# Side-chain replacements in a minibinder against GrlR

Target, the type III secretion system negative regulator GrlR from an unclassified Bosea (possibly a single domain): MSVQAGTYRASFMTPLGAGTGVIVIQEGKARGGDSAMMYVGTYEEDDSSISAILTVTRHSNTPGIQSVFGVDNITAQFRGQVNGSLIELRGSSPQAPGIEMRATLTRLAD

Starting binder, 73 residues: MREYLKKKLKKIRKGKRKLQKKFNYYMDKLIEVEREGGNEEEEEILQEKQKKIQIEFRKLHAEEKKVEKLLAQ

Predicted structure:
């Protein structure tokens, strides 16, 4: 089952907090952001599985907004499953040890 | 002093891992409830349990940062 190219709402959460963003995925590349962070990276798929590596960097010094990983400017690794128009992911980063993110991507083209 | 701080850091990180596992458990339950058509009462209970875990996790995370800073001196 292959992932559909498109624009997705990303909903993500760690024990530190939650956030939402927008991410465009196409042809093994991912780009997106939220009110403070930019995401850039790549993904690979194998059957219904997906893996990705994203860099997450701050693009704005918005007061009071902090990364749900608790650290700015990180590289995060994600693994997960594609379920139709939904992609469910788990993520972690060596810059934020001991924190795991849960993320759900929902295709906005609906 | 450094041995004490390293021991404290190990305990904090173990606690964070336990809280992360509990957080994941309630997240999985929330996903399951939503797949079954949703249930406002059950979702609220699970979200409250997650909120309590987040409060404890943030405390340990802050303490971890303080200990790491002391070890870096």

In the starting complex, two binder helices lay against the target's M13–L16 stretch, loop residues I99 and E100, and strand residues E88 and R102. All structures and binding effects described here were computed, not measured. Each trial modified the working design, meaning the best one so far, and was compared with it.

## Trial 1: F23Y and K65E

Binder F23, in helix 1, packed on target M13, T14 and P15, while K65, in helix 2, grazed target V71. The replacements were predicted to leave the binder binding less tightly. Y23 kept only P15, and E65 brushed target G70. The added hydroxyl may have suited this largely nonpolar patch poorly, though neither replacement was tested alone.

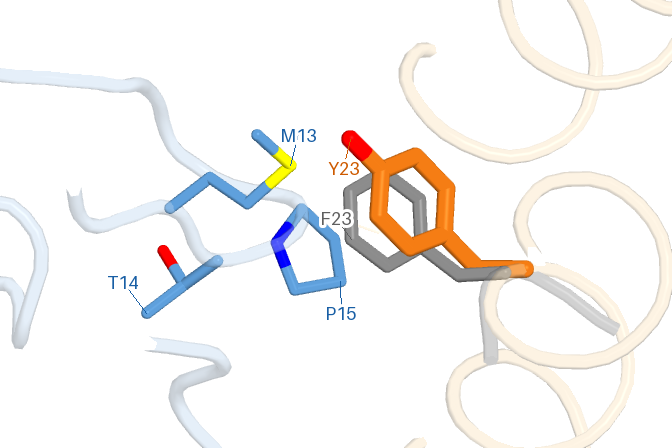
F23Y beside target M13, T14 and P15, with the old side chain gray, the new one orange and target residues blue. Throughout, dashed lines are the polar contacts of just the one model drawn; the text goes by what most predictions agree on, which may be fewer bonds.

## Trial 2: M27E and F57W

Binder M27, in helix 1, rested on target M13 and R102, and F57, in helix 2, on target P15, L16 and I99. Following these replacements, the binder was predicted to bind far less tightly. It could not be placed reliably on the target. A charge beside M13 or an oversized ring could each have disrupted packing.

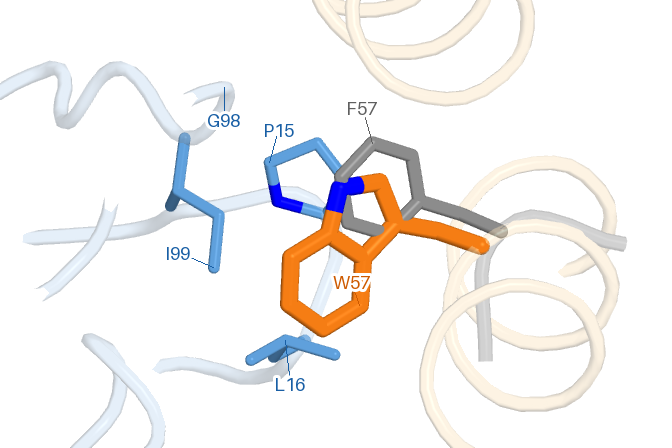
F57W, superposed on the earlier design's pose, with target P15, L16, G98 and I99.

## Trial 3: Q20E and D28N

In helix 1, Q20 packed on target P15 and E100 and hydrogen-bonded to the E100 backbone, while D28 formed a salt bridge with target R102. The variant was predicted to bind less avidly than the working design. N28 hydrogen-bonded to target R90 and R102, but E20 lost the backbone bond and placed a negative charge near E100, plausibly causing repulsion.

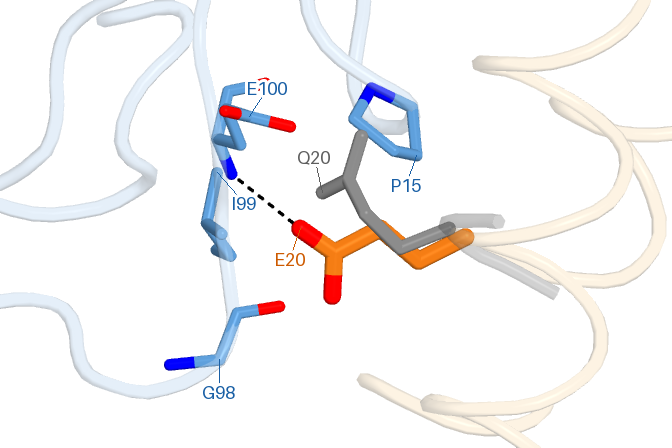
Q20E with target P15, G98, I99 and E100.

## Trial 4: E3M and R17K

Neither helix 1 residue touched the target consistently. In this variant, the binder's predicted hold was stronger, and it became the working design. M3 and K17 made no steady contact either, so the interface did not explain the gain.

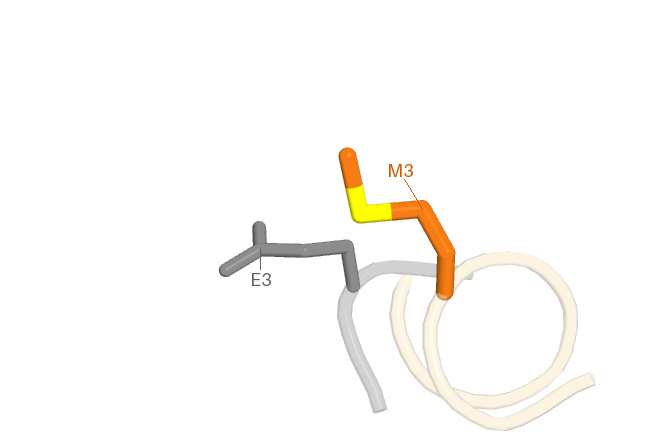
E3M, with no target residue near enough to show.

## Trial 5: R58H

Binder R58, in helix 2, packed on target L16 and hydrogen-bonded to its backbone. The replacement was predicted to loosen binding. H58 preserved both interactions, leaving the cause unclear, although arginine's reach or positive charge may have mattered.

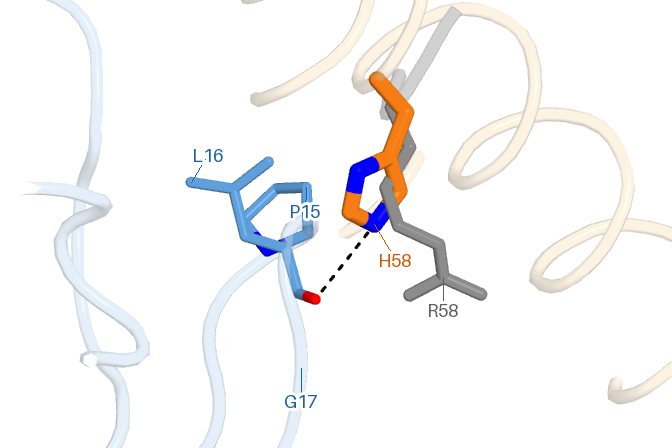
R58H with target P15, L16 and G17.

## Trial 6: L46V and I53V

Both helix 2 residues lacked lasting target contacts. After the replacements, the binder was expected to bind about as tightly as the working design, which was retained. The smaller valines also stayed off the interface, consistent with the lack of effect.

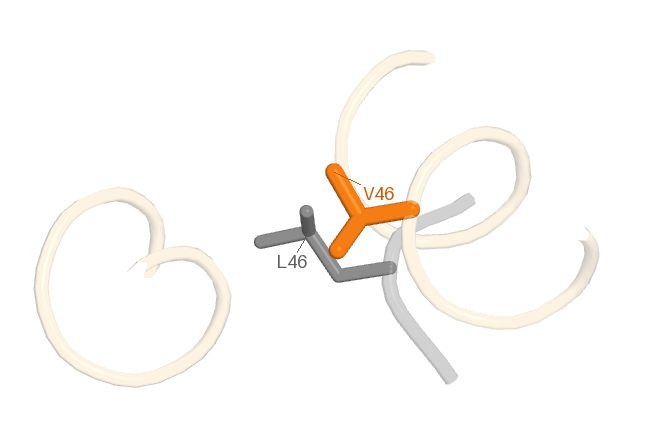
L46V, with no target residue in range.

## Trial 7: Q50Y and F57L

In helix 2, Q50 skimmed target M13, and F57 lay against target P15, L16 and I99. The variant was expected to bind far less avidly. No dependable binding pose emerged. Together with trial 2, this suggested that the nonpolar patch fitted phenylalanine better than a larger or smaller residue, but a second replacement confounded both trials.

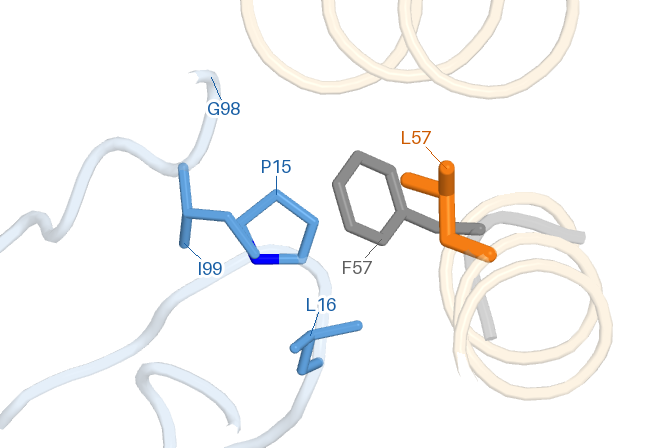
F57L with target P15, L16, G98 and I99.

## Trial 8: Q20K and M27Q

Binder Q20 engaged target P15 and E100, including the backbone bond, and M27 packed on target R102. The modelled hold of this variant was weaker. Q27 still met R102, and binder Q54 gained packing on target G17. However, K20 only brushed target P15 and G98, and binder N24 lost its hydrogen bond to E100. An opposite charge apparently could not substitute for well-placed hydrogen bonds.

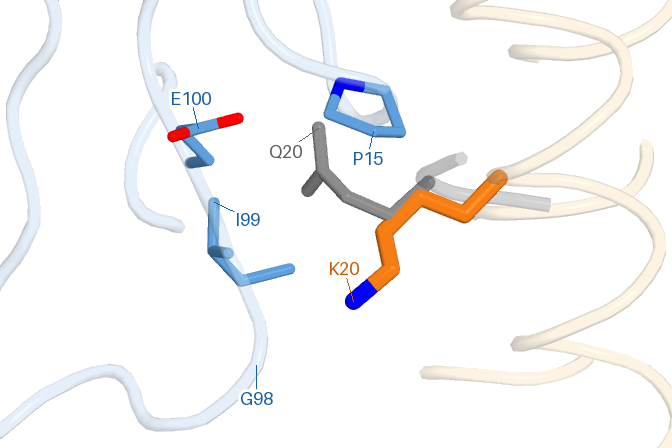
Q20K with target P15, G98, I99 and E100.

## Trial 9: Q20Y and N24L

Binder Q20 and N24, a turn apart in helix 1, hydrogen-bonded to target E100, Q20 through the target's backbone. The replacements were predicted to leave the binder binding much less tightly. Y20 packed on target P15 and E100 and hydrogen-bonded to E100, though no longer to its backbone. L24 merely packed on target R102, and binder D28 lost a salt bridge with target R90. Dismantling this polar network was the likely cost.

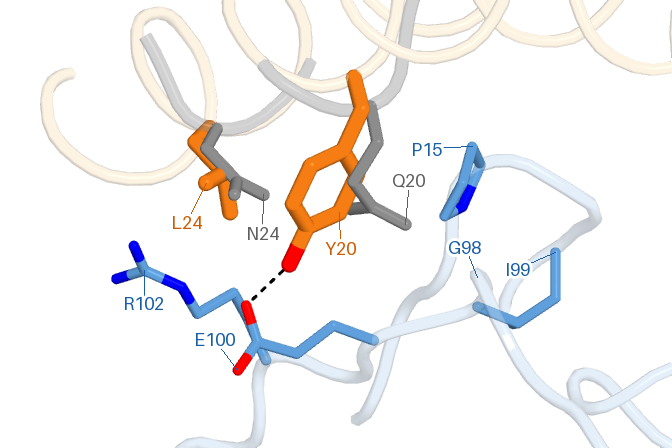
Q20Y and N24L with target P15, G98, I99, E100 and R102.

## Trial 10: M3R and V33A

Neither helix 1 position had a stable target contact. Following the replacements, predicted binding was about as tight as before, and the working design stood. R3 and A33 also remained clear of the target, suggesting that methionine was not specifically needed at position 3.

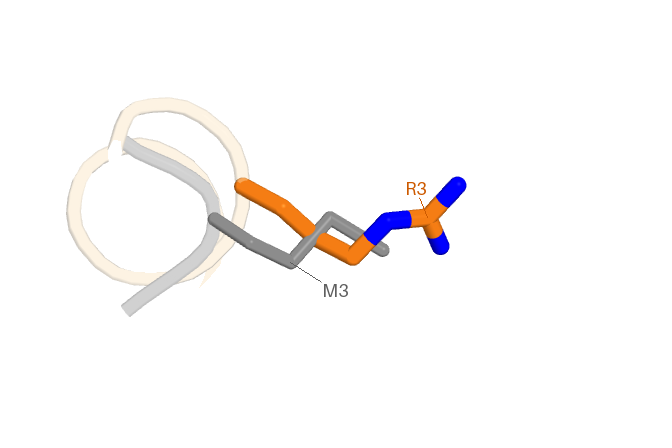
M3R, with no target residue nearby.

## Trial 11: I31M

Binder I31, in helix 1, lightly touched target E88 and R102. The I31M variant was predicted to bind more avidly and became the working design. M31 brushed those residues plus target A103 and T104. Binder Q20 gained packing on target I99, and N24 on R102. The longer, unbranched side chain may have let the helix settle more closely against the strands.

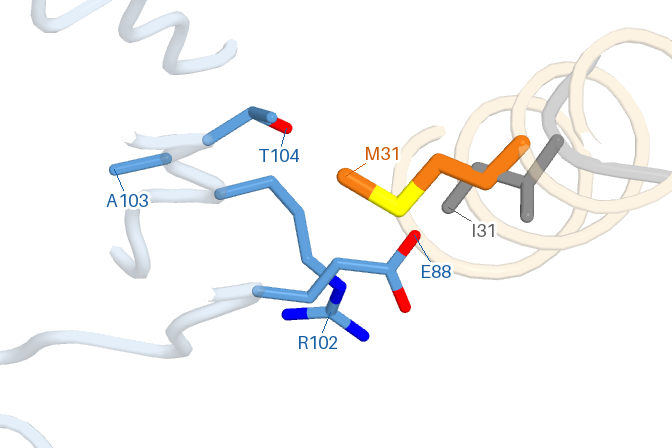
I31M with target E88, R102, A103 and T104.

## Trial 12: Q20L

Binder Q20 now packed on target P15, I99 and E100 while bonding to the E100 backbone. With leucine there, the computed hold was weaker. L20 retained only P15. This single replacement supported a role for the glutamine amide, since every alternative tried at position 20 had lost the backbone bond.

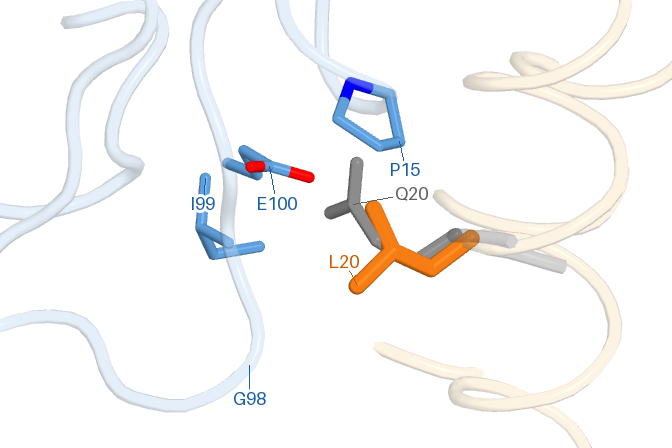
Q20L with target P15, G98, I99 and E100.

## Trial 13: N39M and Q50I

Binder N39, in the connecting loop, and Q50, in helix 2, had no steady target contact in the working design. The pair was predicted to tighten binding and was carried forward. M39 stayed off the target, I50 grazed target M13, and binder R35 gained packing on target L86. A nonpolar neighbor may have suited M13, but the contributions were not separated.

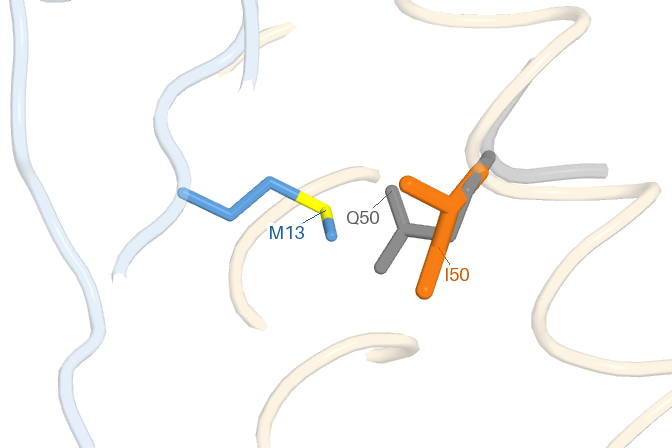
Q50I beside target M13.

## Trial 14: D28T

Binder D28 formed salt bridges with target R90 and R102. After the replacement, the binder was expected to bind about as tightly, so the working design was unchanged. T28 hydrogen-bonded to R102. Binder N24 traded packing on R102 for a backbone hydrogen bond with it, M31 gained target A103, and Q20 lost target I99. The new bonds may have offset the lost salt bridges.

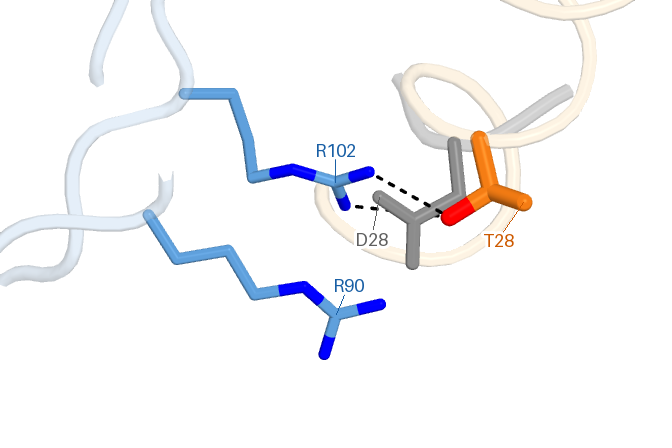
D28T with target R90 and R102.

## Trial 15: N24A and R58L

Binder N24 hydrogen-bonded to target E100 and packed on R102, while R58 packed on target L16 and bonded to its backbone. The variant was expected to bind less avidly. A24 scarcely reached R102, and L58 kept only the packing on L16. Each had lost a hydrogen bond, and either loss could have been responsible.

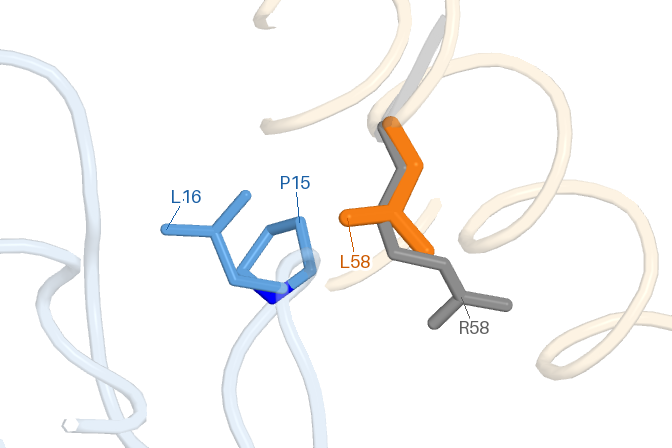
R58L with target P15 and L16.

## Trial 16: R35K and I50E

Binder R35, in helix 1, packed on target L86 and E88 and formed a salt bridge with E88, while I50 grazed target M13. The variant's predicted hold was much weaker. K35 only brushed E88, E50 still grazed M13, and binder M31 lost packing on target R102. Lysine's shorter reach and the charge beside nonpolar M13 were both plausible causes.

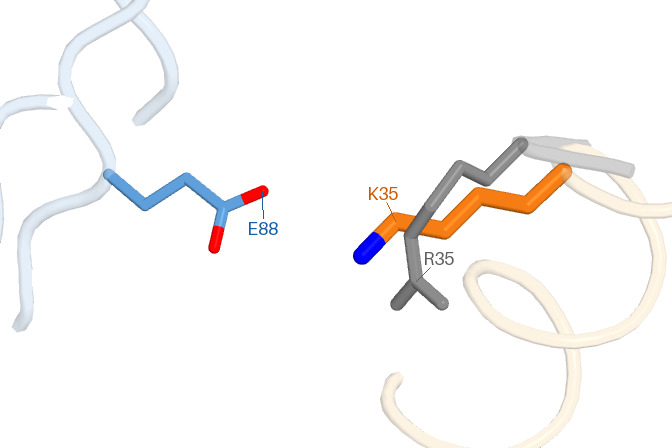
R35K with target E88, the old binder superposed on the new pose.

## Trial 17: M27P

Binder M27 packed on target M13 and R102 from within helix 1. The replacement was predicted to leave the binder binding far less tightly. P27 kept both contacts, binder M31 shifted from R102 to target T104, and I50 gained packing on M13. These contacts hardly explained the drop. Proline lacks a backbone amide hydrogen and more likely destabilized the helix.

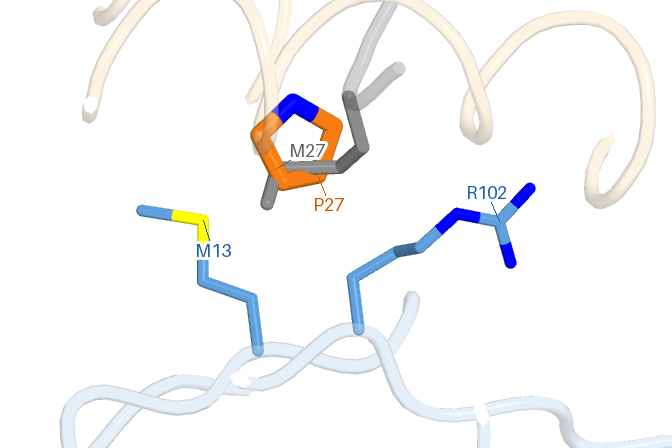
M27P with target M13 and R102.

## Trial 18: M27Y

The starting point was again binder M27, resting on target M13 and R102. With tyrosine there, predicted binding was about as tight, and the working design was kept. Y27 preserved both contacts and hydrogen-bonded to target T104. That gain may have been cancelled by lost packing of binder Q20 on target I99 and of M31 on target E88 and R102.

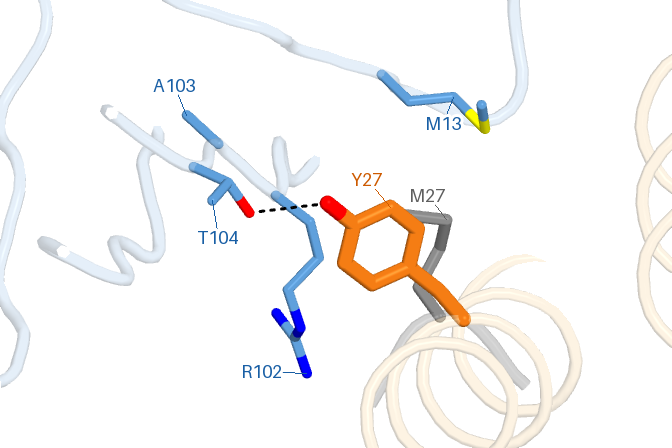
M27Y with target M13, R102, A103 and T104.

## Trial 19: Q54F and R58H

In helix 2, Q54 packed on target P15 and hydrogen-bonded to the T14 backbone, while R58 engaged target L16 and its backbone. The variant was predicted to bind less avidly. F54 packed on target M13, P15 and G17 but lost the hydrogen bond, and H58 kept its L16 interactions. Because R58H alone had been unfavorable, the effect of Q54F remained unresolved.

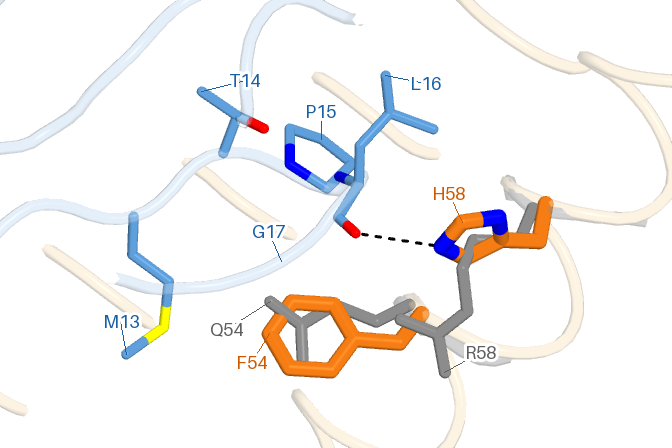
Q54F and R58H with target M13, T14, P15, L16 and G17.

## The final design

The best design came from trial 13 and carried E3M, R17K, I31M, N39M and Q50I. It was predicted to bind far better than the starting binder, with a confidently modelled interface.

Final sequence: MRMYLKKKLKKIRKGKKKLQKKFNYYMDKLMEVEREGGMEEEEEILQEKIKKIQIEFRKLHAEEKKVEKLLAQ

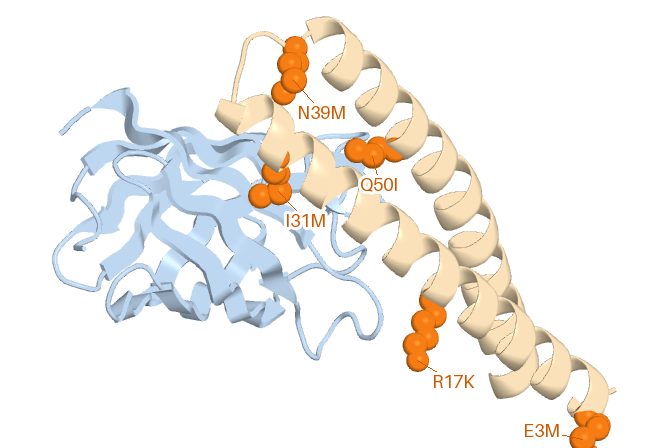
The final complex, with the target pale blue, the binder pale orange and side chains differing from the start as orange spheres.

## What the predictions favored

On the target's M13–L16 stretch, the predictions favored nonpolar packing edged by backbone hydrogen bonds. Binder F23 covered M13 to P15, and F57 met P15, L16 and I99, although both were tested only in paired replacements. Binder Q54 and R58 bonded to the backbone of target T14 and L16, with H61 packing alongside. Arginine was preferred to histidine at 58.

At target E100, the models favored neutral amides at binder positions 20 and 24, with the clearest evidence for Q20. Along the strands, they favored methionine over isoleucine at 31 and retained R35 against target L86 and E88. Position 27 accepted methionine or tyrosine against target M13 and R102, and position 28 accepted aspartate or threonine facing R102.

The predictions argued against proline within helix 1 and against giving up the hydrogen bonds to target E100. Less certainly, they disfavored resizing F57, shortening R35, or placing acidic side chains beside target M13 or E100.